# A nanobody against a Pseudomonas cation transporter

The binder covers a surface formed by a short helix near the start of the target chain, a later helix, and the loops beside them, a mix of hydrophobic, acidic and basic side chains. The target is a Pseudomonas cation transporter, possibly just one domain of it, and the binder is a 124-residue nanobody.

Target sequence: MRLHELPLAVQAGQVKSLELISLEGGTYILTAVTAGNPLSVKDDNGVVLRLRSVEHARDLLQGVPELPFQLVHAEAHDQMCGMPPAASEPLRVPIAMRSAW

Starting nanobody: QVQLVESVGGLVQPGDSLRLSCAASGPDTSLYNYAWFRQVPGKEREFVSHINVFLQTTYADSVEGRFTISRDSAKRTVYLQMNTLAPEDTAAYYCAAKLRYSRRPGDPSEYESWGQGTLVTVSS

Co-folded model of the target and the binder:
Amino acid sequence: MRLHELPLAVQAGQVKSLELISLEGGTYILTAVTAGNPLSVKDDNGVVLRLRSVEHARDLLQGVPELPFQLVHAEAHDQMCGMPPAASEPLRVPIAMRSAW
Amino acid sequence: QVQLVESVGGLVQPGDSLRLSCAASGPDTSLYNYAWFRQVPGKEREFVSHINVFLQTTYADSVEGRFTISRDSAKRTVYLQMNTLAPEDTAAYYCAAKLRYSRRPGDPSEYESWGQGTLVTVSS
Repeated sequence: MRLHELPLAVQAGQVKSLELISLEGGTYILTAVTAGNPLSVKDDNGVVLRLRSVEHARDLLQGVPELPFQLVHAEAHDQMCGMPPAASEPLRVPIAMRSAW
Repeated sequence: QVQLVESVGGLVQPGDSLRLSCAASGPDTSLYNYAWFRQVPGKEREFVSHINVFLQTTYADSVEGRFTISRDSAKRTVYLQMNTLAPEDTAAYYCAAKLRYSRRPGDPSEYESWGQGTLVTVSS
């Protein structure tokens, strides 16, 4: 999903929530959770956006209608994929989509 | 910070069209919001147009319907198409950029990067 498509997709109810996935090296990617497969948010060139911080993501998302927003660690997600199903659930932390200030 | 360079402006006649371009360089140019401002000597910079990362546009009343802002992320370029030019459009035109979401796109203090400006003259 391209970034410029995101506000309308949210307004139309096509996006249920957003996930901010923390990667090694201190970068983040944004994923739109839909009725179908999750979609990475991309720039207009089709390249997956890489964000600098949670605050950078919140600032960018001020142009998007508010919806459920979660922080996900890639290592927790990788542990779920690389471990027996009984080991652990992926850690998803609800976070505010808007900065308090 | 992004760096901004406007195209060469021009001398045109009333009713003519002119397209300005603004080349952006540096990191994350696709995540910036861009604007055009103009300034007549001795006056404050006047807001002309703004385009955000969602391709939503805003225009000053004086140019709406005549001017069109657009962006091409692949070319890292912002355009201002100016149609039906009039003598009152004579000014130095500046490209501006900000990384933060634009709540007040017409406020020049919100912009962190500026071009050097390019002169557009519409002779009577």

Every structure here is computed, and every verdict on binding comes from a prediction rather than a measurement. Residues are numbered sequentially along each chain, not by an antibody scheme. Each round mutates the parent, the best design so far.

## Round 1: Position 101

Changing Y to E at position 101, in CDR3, sharply reduces predicted binding. The parent's Y101 lies against target D59, Q62 and G63, with a backbone hydrogen bond to D59. The mutant cannot be placed reliably, plausibly because it loses the ring and brings a negative charge close to D59.

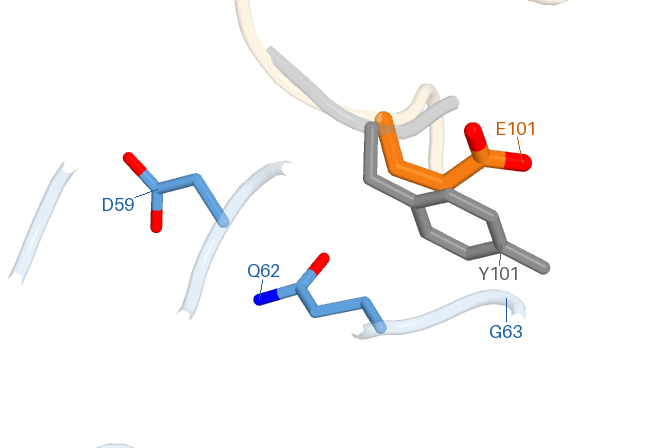
Y to E at position 101 near target D59, Q62 and G63, with the old side chain gray, the new one orange and target residues blue, as in all close-ups. Only one of the repeated predictions is pictured each time, with dashes for its possible hydrogen bonds; the discussion ignores those that don't recur across predictions.

## Round 2: Position 55

With L to F at position 55, in CDR2, predicted binding is essentially unchanged. Leucine rests against target H4, and phenylalanine keeps that contact while also reaching target D44. A nonpolar ring probably gains little from touching a carboxylate, and L55 stays.

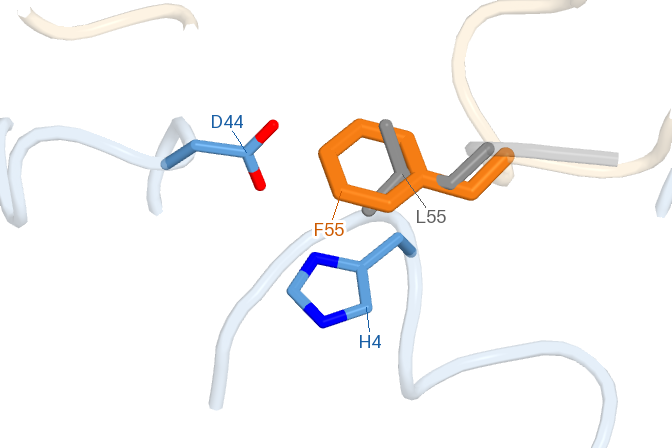
L to F at position 55, with target H4 and D44.

## Round 3: Position 101

Y to W at position 101 makes the nanobody less likely to bind, by the model. No dependable pose replaces tyrosine's fit against target D59, Q62 and G63. Aromatic character alone seems insufficient, and the larger indole may sit poorly along this helix.

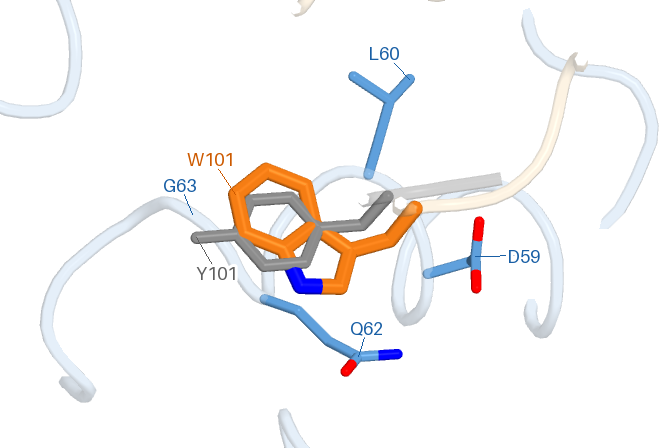
Y to W at position 101, with target D59, L60, Q62 and G63.

## Round 4: Position 99

The modelled interface improves with L to M at position 99, in CDR3. Leucine only grazes target R52, H56 and D59, whereas methionine settles against R52 and H56. Its longer, unbranched side chain probably reaches a surface that leucine cannot. The M99 design becomes the parent.

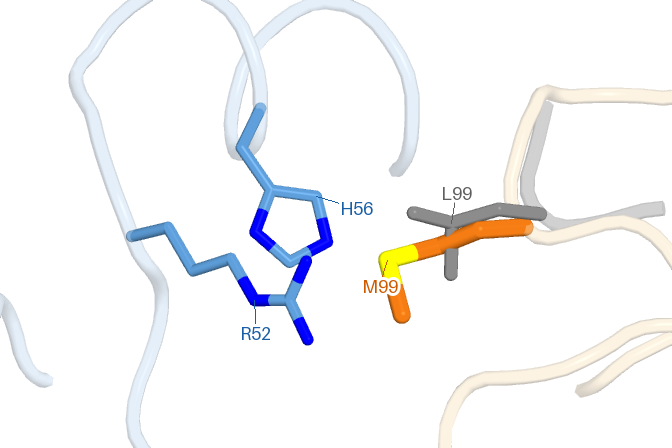
L to M at position 99, with target R52 and H56.

## Round 5: Position 100

R to K at position 100, in CDR3, leaves predicted binding about level. In the starting model R100 forms a salt bridge with target D59, but in the current parent it only brushes that residue, as does lysine. Neither positive side chain appears well engaged, and the parent stands.

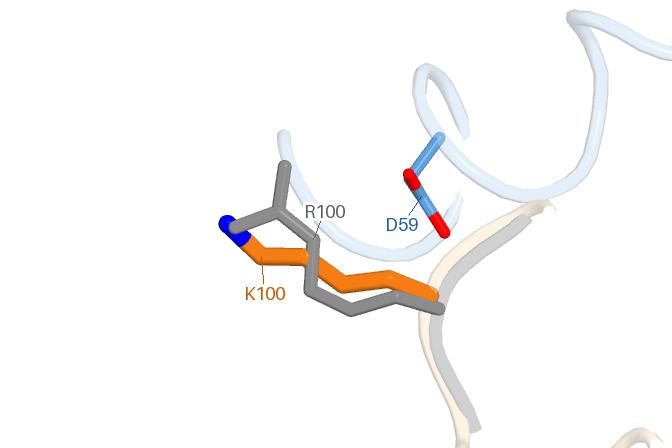
R to K at position 100, with target D59.

## Round 6: Position 100

After R to Y at position 100, the design is more likely to bind, by the model. Where arginine skims target D59, tyrosine lies against target H56, D59 and L60 and hydrogen-bonds to H56. Binder L31 also gains contact with L60, while binder Y101 loses its backbone hydrogen bond to D59. The added packing and new bond apparently outweigh that loss, and Y100 joins M99 in the parent.

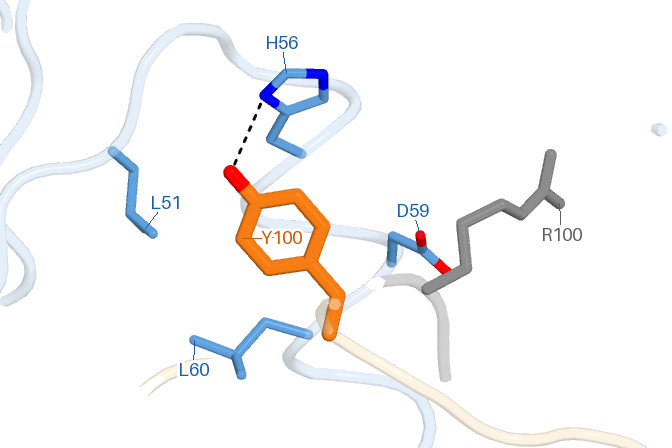
R to Y at position 100, with target L51, H56, D59 and L60.

## Round 7: Position 53

The modelled interface deteriorates badly with V to T at position 53, in CDR2. Valine sits against target L3, and the threonine variant has no reliable pose. The two side chains are nearly the same shape, so the likely cost is a hydroxyl replacing a methyl in a hydrophobic contact.

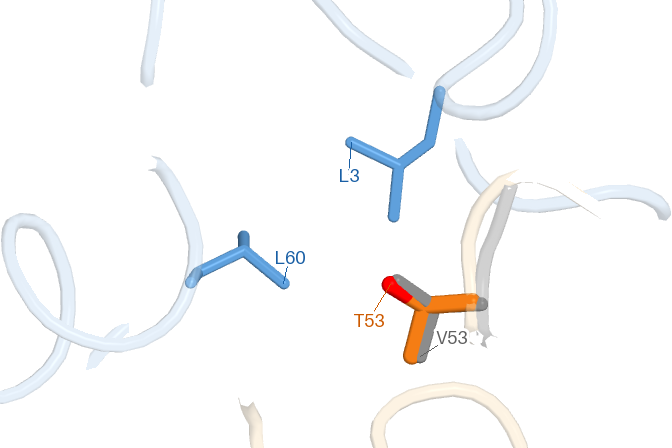
V to T at position 53, with target L3 and L60.

## Round 8: Position 54

F to A at position 54, in CDR2, greatly reduces predicted binding. The parent's ring bridges target L3, H4 and P7 on the early helix and target G63 and V64 at the end of the later one. Alanine probably leaves that space unfilled, and the model finds no convincing placement.

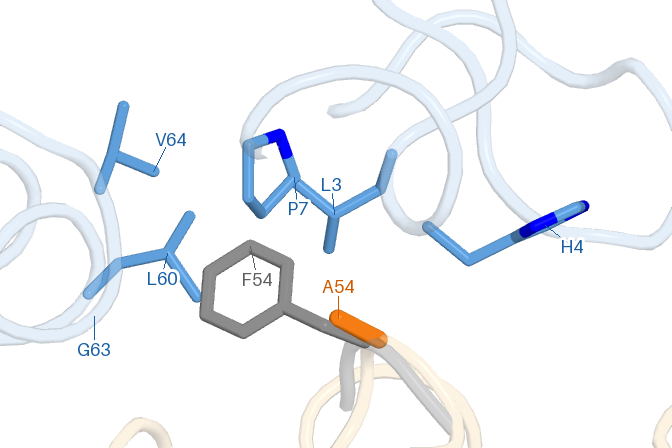
F to A at position 54, laid onto the parent's pose, with target L3, H4, P7, L60, G63 and V64.

## Round 9: Position 54

Predicted binding holds steady with F to Y at position 54. Tyrosine preserves the contacts with target L3, H4, P7, G63 and V64 and adds a hydrogen bond to the backbone of target L60. That bond may only repay the cost of taking the hydroxyl out of water. F54 is kept.

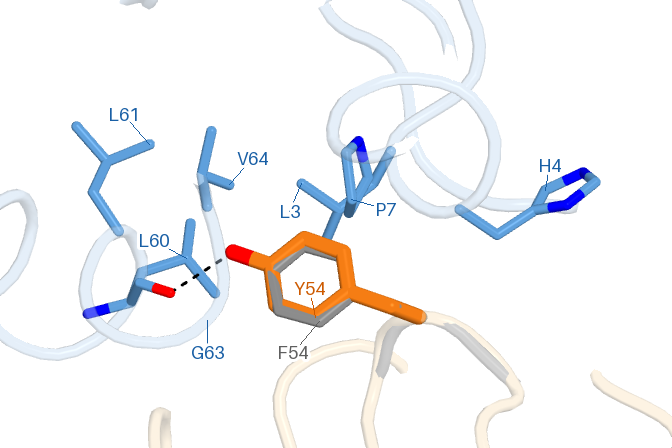
F to Y at position 54, with target L3, H4, P7, L60, L61, G63 and V64.

## Round 10: Position 31

L to V at position 31, in CDR1, leaves the nanobody far less likely to bind, by the model. Leucine nestles against target L49 and L60, while the valine variant's pose is uncertain. The shorter side chain may be unable to span these leucines.

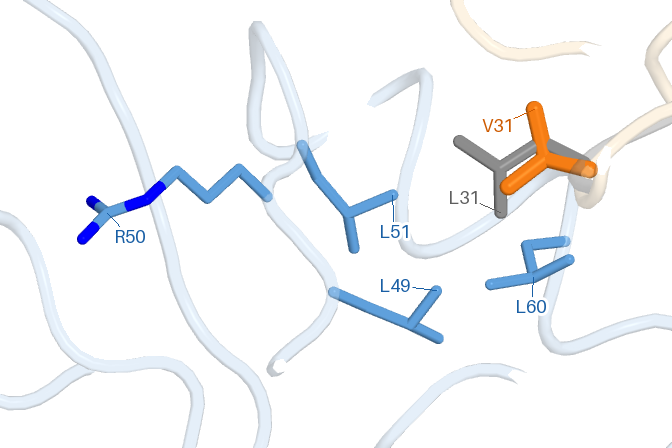
L to V at position 31, laid onto the parent's pose, with target L49, R50, L51 and L60.

## Round 11: Position 55

For L to Y at position 55, predicted binding is reduced. Tyrosine keeps leucine's contact with target H4 and also touches and hydrogen-bonds to target D44. However, binder framework residue A74 loses its backbone hydrogen bond to target N45. Since phenylalanine is tolerated on an earlier parent, the hydroxyl may be disturbing how this target loop meets the framework.

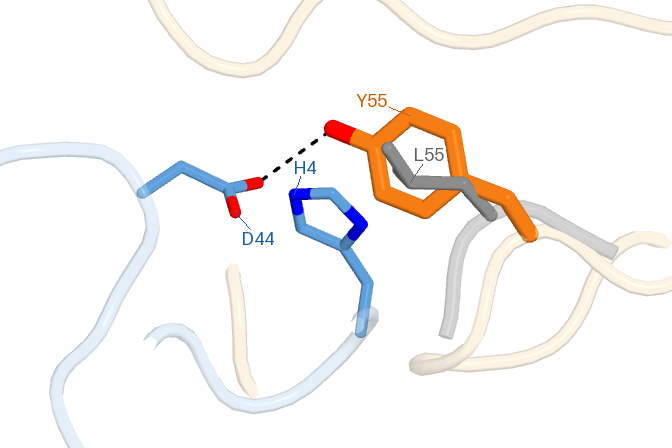
L to Y at position 55, with target H4 and D44.

## Round 12: Position 100

Y to M at position 100 causes a steep drop in predicted binding. Tyrosine's contacts with target H56, D59 and L60 give way to a pose too uncertain to interpret. Methionine presumably cannot replace either the flat ring or its hydrogen bond to H56.

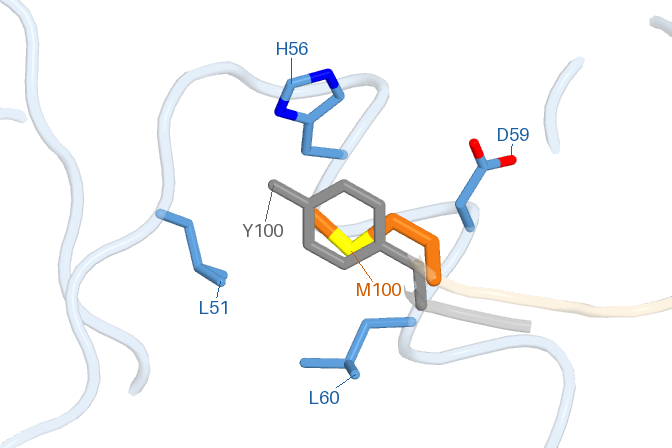
Y to M at position 100, with target L51, H56, D59 and L60.

## Round 13: Position 31

With L to H at position 31, the modelled interface deteriorates severely. The mutant has no trustworthy pose, and a polar imidazole is probably a poor partner for target L49 and L60. Together with valine, this suggests a need for both leucine's reach and its hydrophobicity.

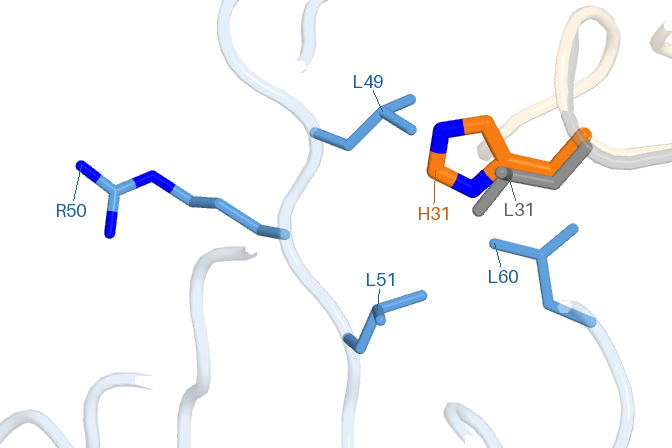
L to H at position 31, laid onto the parent's pose, with target L49, R50, L51 and L60.

## Round 14: Position 100

Y to F at position 100 lowers predicted binding. The ring still lies against target H56, D59 and L60, but the hydrogen bond to H56 is gone. This isolates the hydroxyl as a contributor, and the milder loss than with methionine suggests that the ring helps too.

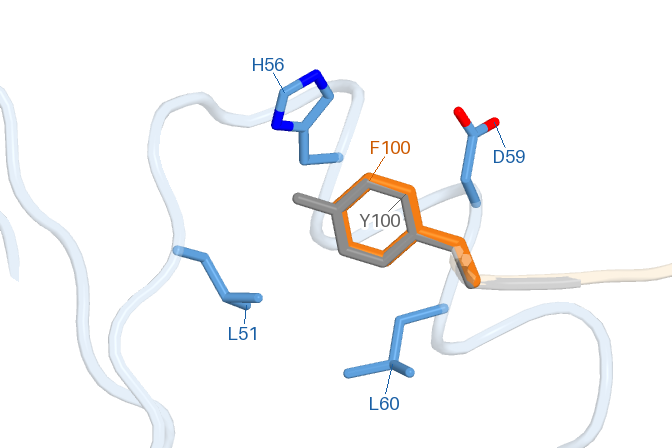
Y to F at position 100, with target L51, H56, D59 and L60.

## Round 15: Position 55

The model finds the design much less likely to bind after L to V at position 55. Valine touches target H4 just as leucine does, so the contacts do not explain the loss. Its shorter, beta-branched side chain might cover H4 less well or alter the shape of CDR2.

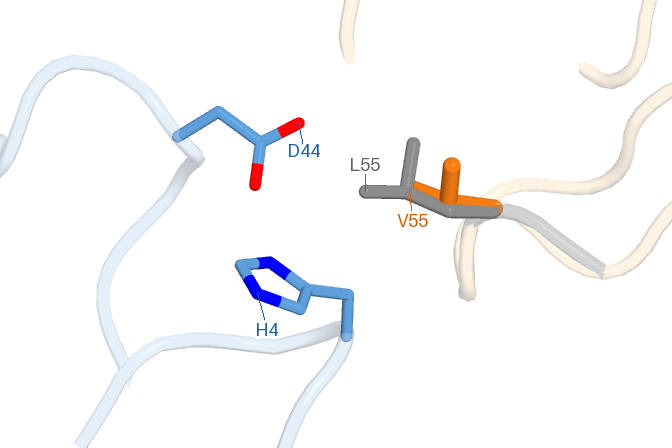
L to V at position 55, with target H4 and D44.

## Round 16: Position 28

D to Q at position 28, in CDR1, makes no clear difference to predicted binding. A salt bridge with target R52 is exchanged for a hydrogen bond to the backbone of target R50. The two may be of similar value, or both may matter little. The parent keeps D28.

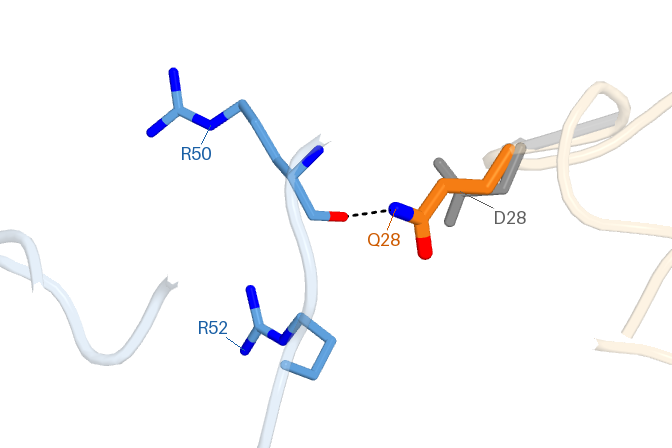
D to Q at position 28, with target R50 and R52.

## Round 17: Position 54

Predicted binding falls steeply with F to Q at position 54. Phenylalanine's fit among target L3, H4, P7, G63 and V64 is lost to an unreliable pose. A flexible polar amide seems no substitute for a ring, consistent with the alanine and tyrosine results.

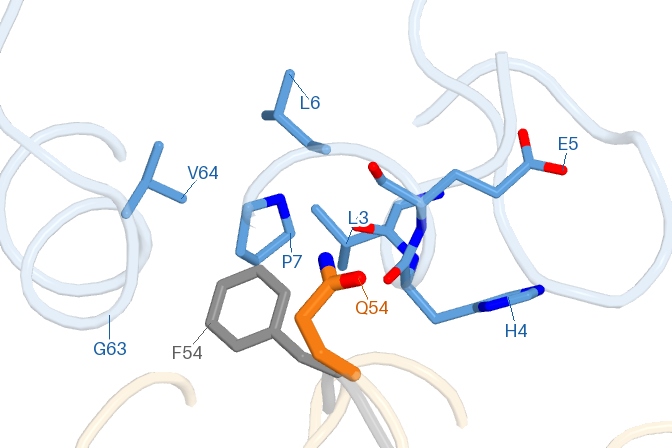
F to Q at position 54, laid onto the parent's pose, with target L3, H4, E5, L6, P7, G63 and V64.

## Round 18: Position 30

S to T at position 30, in CDR1, improves predicted binding. Both side chains rest against target D43, so no new contact accounts for the gain. The extra methyl may fit more snugly or steady the loop. T30 is carried forward.

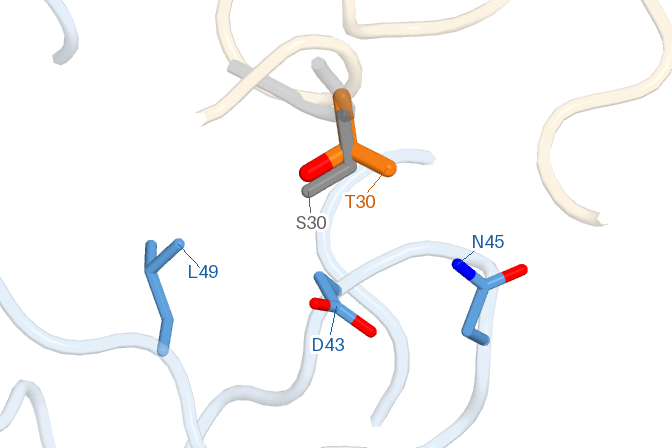
S to T at position 30, with target D43, N45 and L49.

## The resulting design

The best design combines S to T at position 30, L to M at position 99 and R to Y at position 100. By the model, it is far more likely to bind than the starting nanobody, and its interface is confidently predicted.

Final sequence: QVQLVESVGGLVQPGDSLRLSCAASGPDTTLYNYAWFRQVPGKEREFVSHINVFLQTTYADSVEGRFTISRDSAKRTVYLQMNTLAPEDTAAYYCAAKMYYSRRPGDPSEYESWGQGTLVTVSS

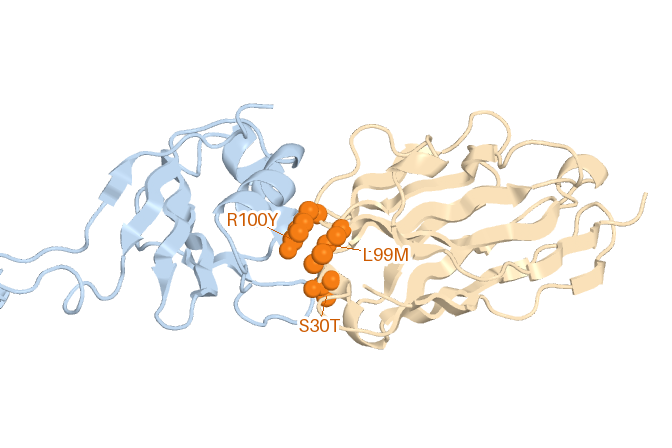
The whole final complex, with the target pale blue, the binder pale orange and side chains that differ from the start as orange spheres.

## What this target wants

The predictions favor a well-fitted hydrophobic center. Binder position 54 needs an aromatic ring, F or Y, between the target's helices. Valine at binder position 53 covers target L3, and leucine at 31 spans target L49 and L60. At 55, L or F suits target H4.

Along the later helix, the model prefers tyrosine at binder position 100, with its ring on target H56, D59 and L60 and its hydroxyl bonded to H56, and tyrosine at 101 against target D59, Q62 and G63. Methionine is favored over leucine at 99, although its contacts are not evident in the final model. At the target's acidic loop, binder T30 meets D43, while framework S73 and A74 hydrogen-bond to D44 and N45.

The predictions argue against shrinking binder residues 31, 54 or 55, placing H at 31, T at 53 or Q at 54, and using E or W at 101. Salt bridges from binder positions 28 and 100 appear dispensable. An added hydrogen bond is no guarantee either: tyrosine gains one at 54 without predicted benefit, and at 55 with a predicted loss.